User: The target is a bacterial DUF4440 domain-containing protein, possibly just one domain of it, and the binder is a nanobody.

Target sequence: MKPAASPEDLHKLFVEALNLGDVDALVALYAFDGFLMARSGPARGIRAIRKALSEYVAMKPTIQLTTRRVVQAGDTALLLADWRFHGTTSDGGNVSTSGTSIEVARRQPDGSWCYLIDLPNGLD

Starting nanobody: EVQLQESGGGLVQAGGSLRLSCAASGRTSSIAAMGWFRQAPGKEREFVAEIILRSGNAYYADSVKGRFTISRDNAKNTVYLQMNSLKPEDTAVYYCAAARKILAPFKYWGQGTQVTVSS

Modelled complex:
């Protein structure tokens, strides 16, 4: 998997990994000390983030995402995206929902980018 | 805004069944999903089941799949958790929760109801 060369590459890589159901690739996009606001509550650090991401992957998801804004200041970037999610319930039904995400990305020492803070439902 | 009240907890022998209820009141038109979480002593709260109120479609934690069924009665603003084939490991306080949007964090929580499964 290629590292994110720019903050907006994080969105592309996230979409690819989620649509493939690749939990390892998804986890690799997050900082060691990252934060994800999951549906069941805050997930801090890689172990909790992996658990939360695995729950999303279990829904056999397809996501479409459009980056709305990237604001970079040095080694920090703020990202906003609109997304649409389609998945499958345990009883085989379909679910479709959408939202706007807010993320803070951090440039790593090797020049690649990772998510430090991920709020998939932003202000909601 | 939205209040949730659980009921139906109690003591049951292993292998038995129990049905929990959660009644929602207040601005119930603003919620899209309801679900159940549980917390055993000394453990973190964990997801059990969720139902999408509009469709009736459901999600389950692997540990309860096949044994627990979540259902809803939208006319009564109530969801139910039918728990069959209960195990001592199911002993916990069970919390009802509600979210305004599918996949969004659960913002509304009940006070919890105790379920104790004896061997």
């Amino acid at each position: 998997m290629k590292p994110a060369a720019s903050p907006e590459d994080l969105h592309k890589l996230f979409v690819e990994a989620l649509n493939l159901g690749d939990v390892d690739a998804l986890v690799a996009l997050y900082a060691f000390d990252g934060f994800l606001m999951a549906r069941s509550g805050p997930a801090r650090g890689i172990r909790a983030i992996r658990k939360a991401l695995s729950e999303y992957v279990a829904m056999k998801p397809t996501i479409q995402l459009t980056t709305r804004r990237v604001v970079q200041a040095g080694d920090t970037a703020l990202l906003l995206a609109d997304w649409r999610f389609h998945g499958t319930t345990s009883d085989g039904g379909n679910v479709s929902t959408s939202g706007t995400s807010i993320e803070v990305a951090r440039r790593q020492p090797d020049g690649s980018w990772c998510y430090l803070i991920d709020l998939p439902n932003g202000l909601d | 805004e939205v209040q949730l009240q659980e009921s139906g907890g109690g003591l049951v022998q292993a292998g038995g069944s129990l049905r929990l209820s959660c009644a929602a009141s207040g601005r119930t038109s603003s919620i899209a999903a309801m679900g159940w979480f549980r917390q055993a002593p000394g453990k973190e709260r964990e997801f059990v089941a969720e139902i999408i109120l509009r469709s009736g479609n459901a999600y389950y934690a692997d540990s309860v799949k096949g044994r627990f069924t979540i259902s809803r009665d939208n006319a009564k603003n109530t969801v139910y958790l039918q728990m069959n084939s209960l195990k001592p490991e199911d002993t916990a306080v069970y919390y009802c929760a509600a979210a305004r949007k599918i996949l969004a964090p659960f913002k509304y929580w009940g006070q919890g109801t105790q379920v104790t499964v004896s061997s």

Where is the binding site?

Expert: It spans the target's Met37 to Ser40, a helical face including Met59, the strands and loop from Phe85 to Gly99, and Asn121 and Asp124. The nanobody meets it mainly through CDR2 and CDR3, with numbering sequential along each chain. All structures and effects here are computed predictions, and none is confirmed by experiment.

User: What happens with phenylalanine in place of Ala58, in the nanobody's CDR2?

Expert: It is predicted to be advantageous, and this candidate becomes the working design. Alanine makes only backbone hydrogen bonds, to the target's Ser90 and Asp91. Phenylalanine keeps the first, loses the second and packs against both residues, so the gain probably comes from covering more of this loop.

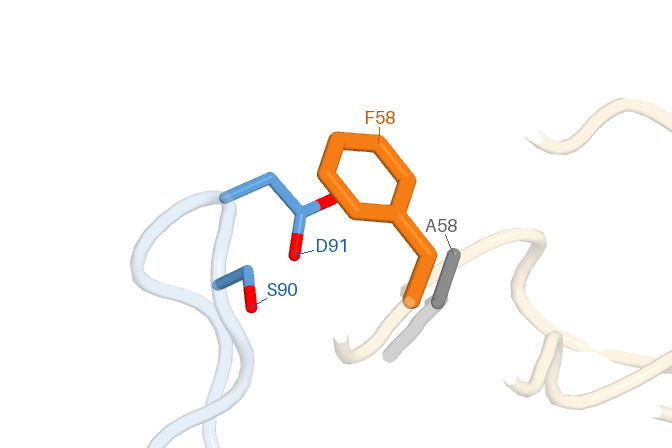
Phenylalanine in place of Ala58 beside Ser90 and Asp91, with the old side chain gray, the new one orange and target residues blue. In every panel, a dashed line is a polar contact in that particular model; a bond that most other predictions lack is treated as absent in the text.

User: And aspartate in place of Phe106, in CDR3?

Expert: That is predicted to be severely damaging. Phe106 lies against the target's Arg39 and shares a backbone hydrogen bond with it. Aspartate might seem a natural partner for arginine, but it removes the ring, and the candidate has no reliable placement on the target.

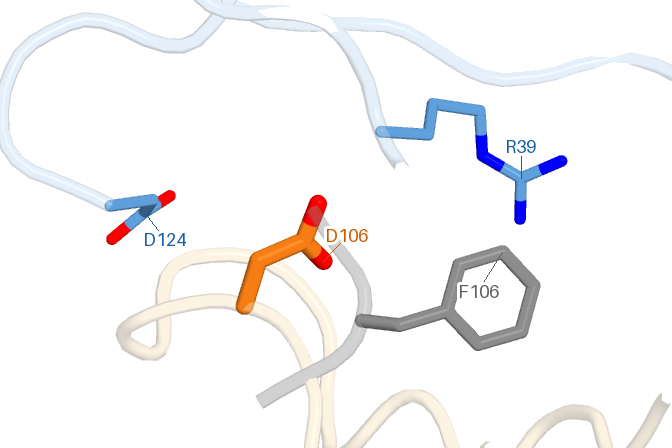
Aspartate in place of Phe106, overlaid on the earlier pose, with the target's Arg39 and Asp124.

User: What about leucine in place of Phe58?

Expert: The substitution is predicted to be tolerated, with no clear gain, so phenylalanine stays. Leucine keeps the backbone bond with the target's Ser90 and both packs against and hydrogen-bonds to Asp91, though it stops packing on Ser90. A bulky nonpolar group seems sufficient, aromatic or not.

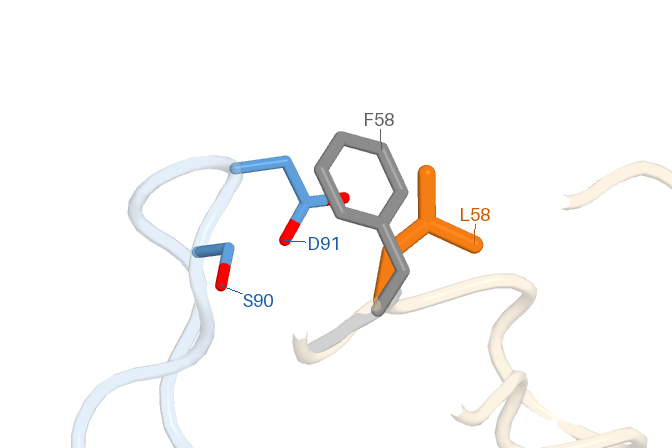
Leucine in place of Phe58, with the target's Ser90 and Asp91.

User: How does tyrosine in place of Pro105, in CDR3, fare?

Expert: This one is predicted to be advantageous and joins the working design. Proline rests against the target's Asn121, whereas tyrosine packs on Arg39. Aromatic rings pair well with arginine's flat, charged group, which may explain the gain. In CDR2, Phe58 also recovers a backbone bond to the target's Asp91, and Tyr59 reaches its Thr88.

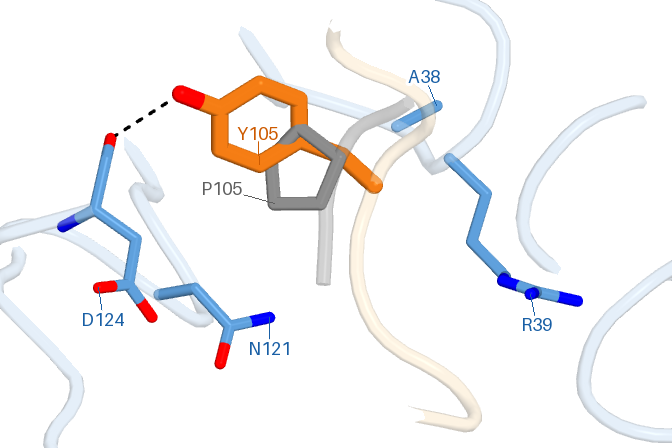
Tyrosine in place of Pro105, with the target's Ala38, Arg39, Asn121 and Asp124.

User: And tyrosine in place of Glu50, in CDR2?

Expert: It is predicted to be highly damaging. Glu50 forms a salt bridge with the target's Arg39, which tyrosine only grazes, and the nanobody's Ala104 loses its backbone bond to the same arginine. The negative charge probably helps hold Arg39 where CDR3 can engage it.

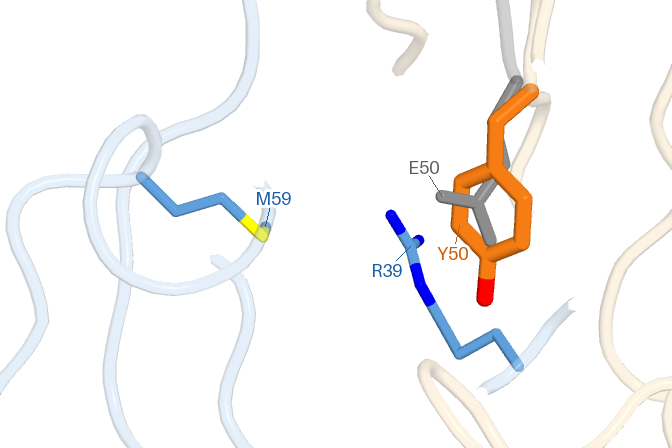
Tyrosine in place of Glu50, with the target's Arg39 and Met59.

User: What about tyrosine in place of Ala104 together with aspartate in place of Tyr105?

Expert: The pair is predicted to be severely damaging. In the working design, both positions engage the target's Arg39, Ala104 by a backbone bond and Tyr105 by packing. The candidate yields no trustworthy pose. Crowding at 104 or losing the ring at 105 could be responsible, but their effects cannot be separated.

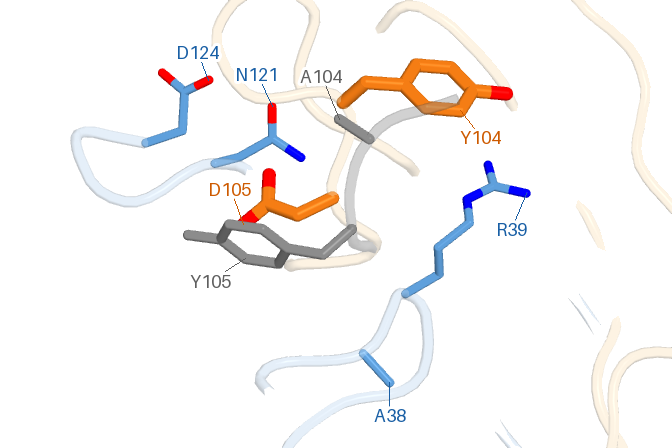
Tyrosine in place of Ala104 and aspartate in place of Tyr105, overlaid on the earlier pose near the target's Arg39 and Asp124.

User: What does tryptophan in place of Phe106 do?

Expert: It is predicted to be damaging. Tryptophan preserves both the packing and the backbone bond with the target's Arg39. However, the nanobody's Phe37 leaves the target's Ser40, and CDR2 loses contacts with the target's Thr88 and Asp91. The larger ring may shift how the nanobody sits.

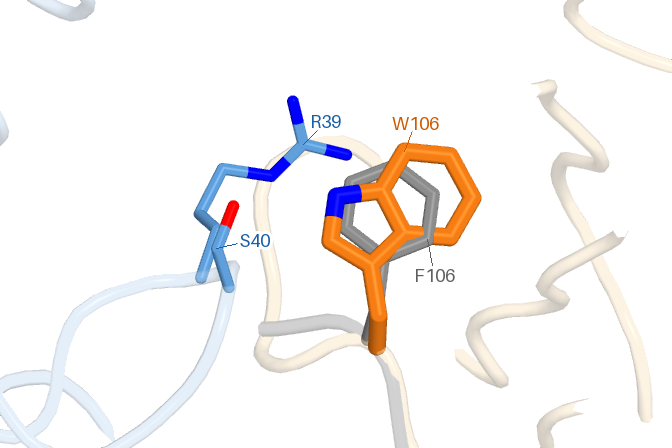
Tryptophan in place of Phe106, with the target's Arg39 and Ser40.

User: And tryptophan in place of Ile52, in CDR2?

Expert: This candidate's substitution is also predicted to be damaging. Isoleucine packs on the target's Val95, and tryptophan touches Thr89 as well. But the nanobody's Asn57 loses its hold on the target's Thr89 and Asp91, suggesting that the added bulk displaces a useful neighbor.

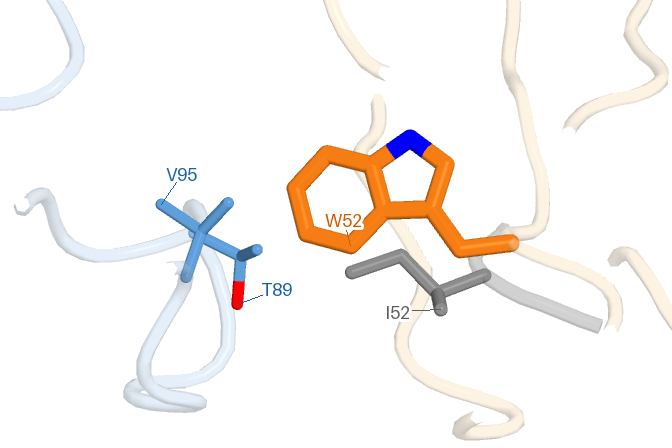
Tryptophan in place of Ile52, with the target's Thr89 and Val95.

User: How about valine in place of Ile102, in CDR3?

Expert: Valine is predicted to be tolerated, leaving the working design unchanged. The backbone bond to the target's Thr97 survives, while the packing moves from Thr97 to Val95. Either branched, nonpolar side chain appears to suit this strand.

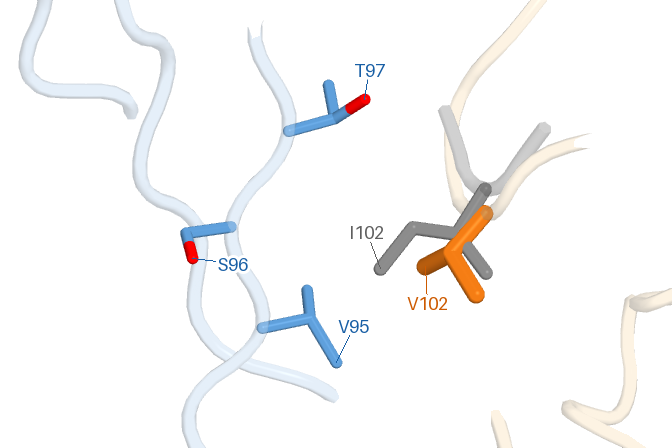
Valine in place of Ile102, with the target's Val95, Ser96 and Thr97.

User: What happens with asparagine in place of Phe106?

Expert: It is predicted to be severely damaging. Where phenylalanine packs and hydrogen-bonds with the target's Arg39, asparagine gives no dependable pose. Since asparagine is neutral, aspartate's similar result probably reflects the missing ring more than the added charge.

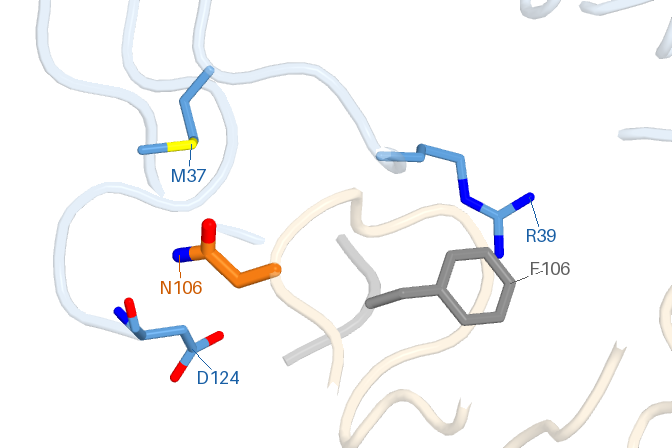
Asparagine in place of Phe106, overlaid on the earlier pose, with the target's Met37, Arg39 and Asp124.

User: And proline in place of Phe58?

Expert: Proline is predicted to be damaging. It keeps the backbone bond with the target's Ser90 and still touches Asp91, but loses the packing on Ser90 and the bond to Asp91. The nanobody's Asn57 also lets go of Asp91. Proline's rigid backbone, with no amide hydrogen to donate, may fit this loop poorly.

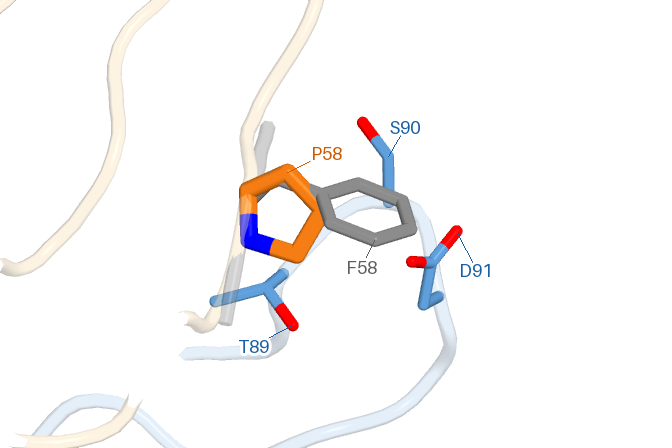
Proline in place of Phe58, with the target's Thr89, Ser90 and Asp91.

User: What about aspartate in place of Tyr59, in CDR2?

Expert: That is predicted to be damaging. Tyrosine packs against the target's Met59, Thr88 and Thr89. Aspartate keeps Thr89 and gains hydrogen bonds to Ser90, but gives up Met59 and Thr88. The new polar contacts apparently do not make up for the ring's coverage.

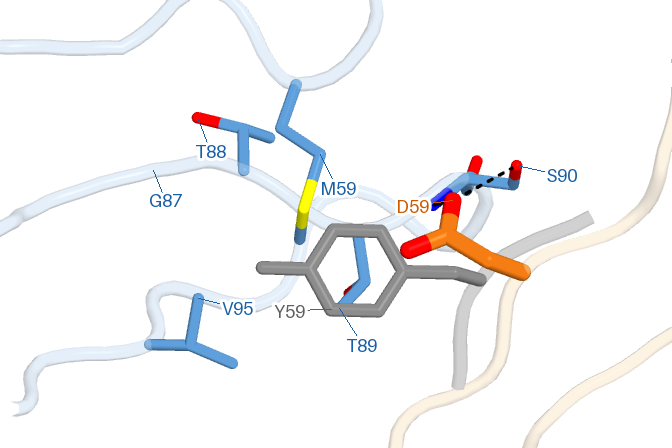
Aspartate in place of Tyr59, with target residues including Met59, Thr88, Thr89 and Ser90.

User: And arginine in place of Gly56, also in CDR2?

Expert: It is predicted to be tolerated, making little difference, so glycine stays. Both residues only brush the target's Asp91. An opposite charge is nearby, yet no salt bridge forms with it.

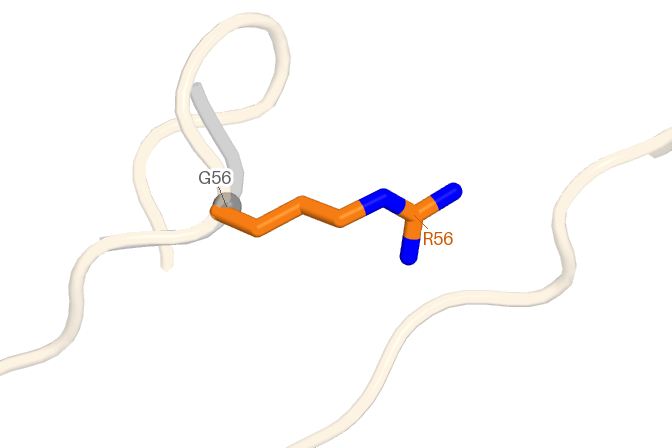
Arginine in place of Gly56, with no target residue close enough to be drawn.

User: What about serine in place of Ala33, in CDR1, with leucine in place of Ile102?

Expert: Together they are predicted to be advantageous, and both enter the working design. Ala33 has no consistent target contact, while serine just reaches the target's Arg39. Leucine keeps the backbone bond to the target's Thr97 and packs on Val95 instead of Thr97. Valine makes the same shift without benefit, so the contacts do not readily explain the gain, and neither substitution can be credited alone.

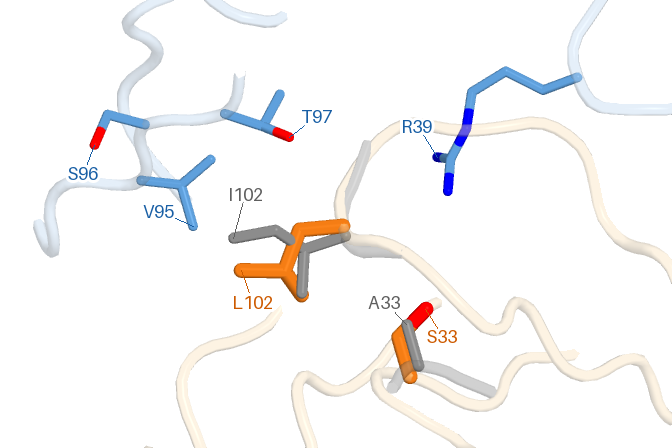
Serine in place of Ala33 and leucine in place of Ile102, with the target's Arg39, Val95, Ser96 and Thr97.

User: And histidine in place of Ser33 with tyrosine in place of Leu102?

Expert: This combination is predicted to be damaging. Histidine, like serine, scarcely meets the target's Arg39. Tyrosine keeps leucine's contacts and adds packing on the target's Thr97, but the nanobody's Ala104 loses its backbone bond to Arg39. Either larger side chain might be disturbing CDR3.

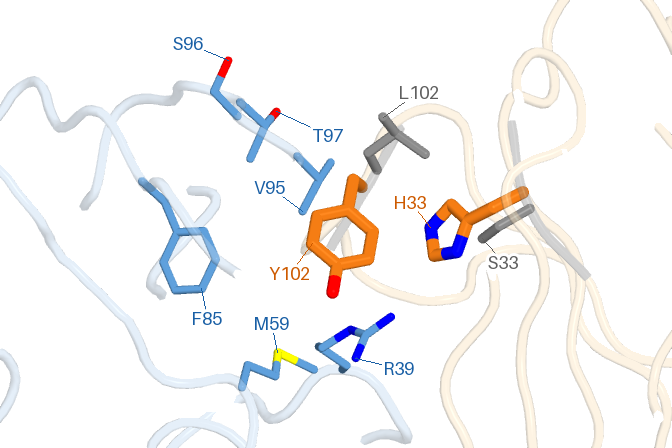
Histidine in place of Ser33 and tyrosine in place of Leu102, with target residues including Arg39, Val95 and Thr97.

User: How does glutamate in place of Phe106 fare?

Expert: It is predicted to be highly damaging. The packing and backbone bond with the target's Arg39 both disappear, and glutamate makes only glancing contact with the target's Asp124, a like charge. The nanobody's Ala104 also loses its bond to Arg39, and its Trp109 leaves the target's Ser40. The ring seems to support this whole region.

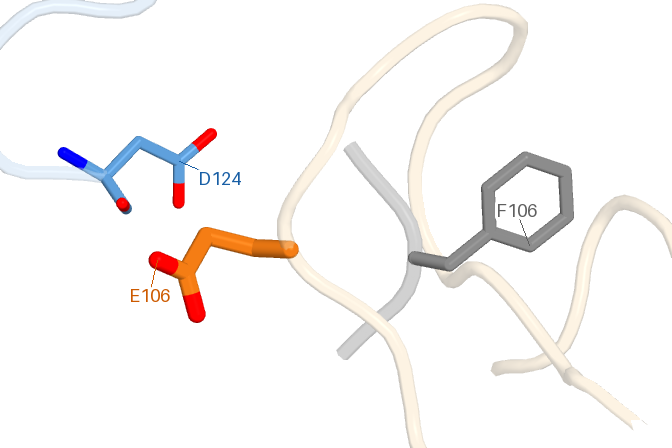
Glutamate in place of Phe106, with the old binder overlaid on the new pose beside the target's Asp124.

User: And glutamate in place of Arg100, in CDR3?

Expert: The charge reversal is predicted to be tolerated, with essentially no change, and is not carried forward. Neither residue makes lasting contact with the target, which probably explains the indifference.

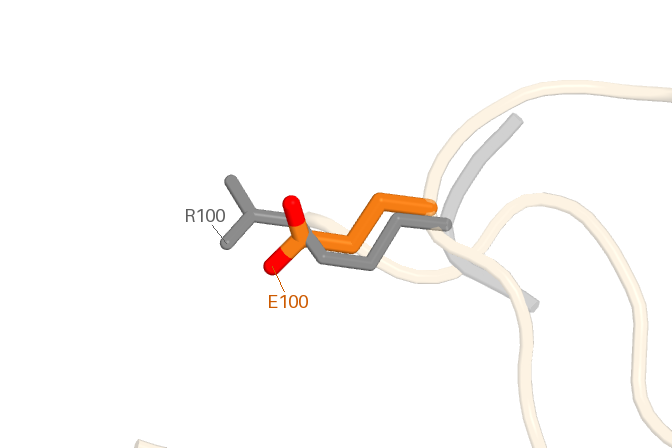
Glutamate in place of Arg100, with no target residue near enough to be drawn.

User: What about phenylalanine in place of Tyr59?

Expert: It is predicted to be tolerated, without improvement, so tyrosine remains. Phenylalanine still packs on the target's Met59 and Thr89, losing only Thr88. Set beside the aspartate result, this suggests that the ring matters more than the hydroxyl.

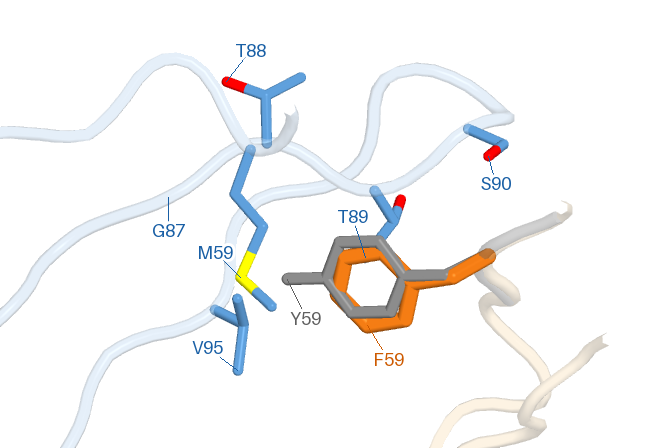
Phenylalanine in place of Tyr59, with target residues including Met59, Thr88 and Thr89.

User: Which design is best overall?

Expert: The working design with Ser33, Phe58, Leu102 and Tyr105. It is predicted to be far better than the start, with moderate confidence in its interface. In this model, Tyr105 packs on the target's Met37 and Asp124 instead of Arg39, so its exact role is uncertain.

Final nanobody: EVQLQESGGGLVQAGGSLRLSCAASGRTSSIASMGWFRQAPGKEREFVAEIILRSGNFYYADSVKGRFTISRDNAKNTVYLQMNSLKPEDTAVYYCAAARKLLAYFKYWGQGTQVTVSS

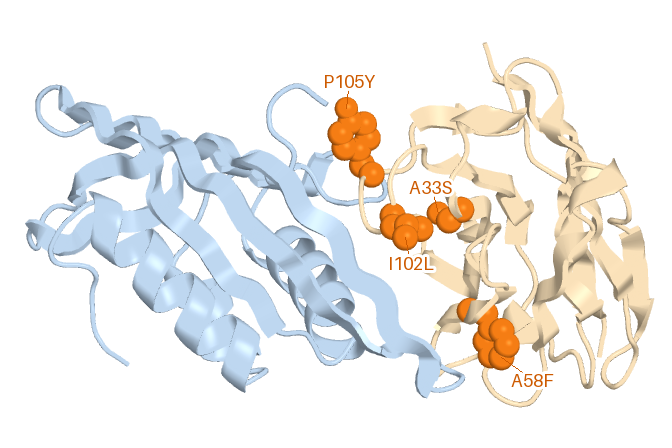
The final complex, with the target pale blue, the nanobody pale orange and side chains that differ from the start as orange spheres.

User: What does this target want from a binder?

Expert: The predictions favor surrounding the target's Arg39 with a salt bridge from the nanobody's Glu50, backbone bonds from CDR3 and phenylalanine at 106. They also favor tyrosine over proline at 105.

Along the target's Thr88 to Asp91, they favor a bulky nonpolar residue at nanobody position 58 with its backbone free to hydrogen-bond, and an aromatic ring at 59 that also reaches the target's Met59. Against the target's Val95 and Thr97, they favor branched nonpolar side chains at 52 and 102, with Leu102 and Ser33 the best pairing tried. The nanobody's Leu103 packs on the target's Met59, Phe85 and Thr97, but is never varied. Positions 56 and 100 appear permissive.

The predictions disfavor tyrosine at 50, tryptophan at 52 or 106, proline at 58, and the paired substitutions His33 with Tyr102 and Tyr104 with Asp105. They also argue against trading a packed ring for a smaller polar or acidic side chain, at 59 and above all at 106.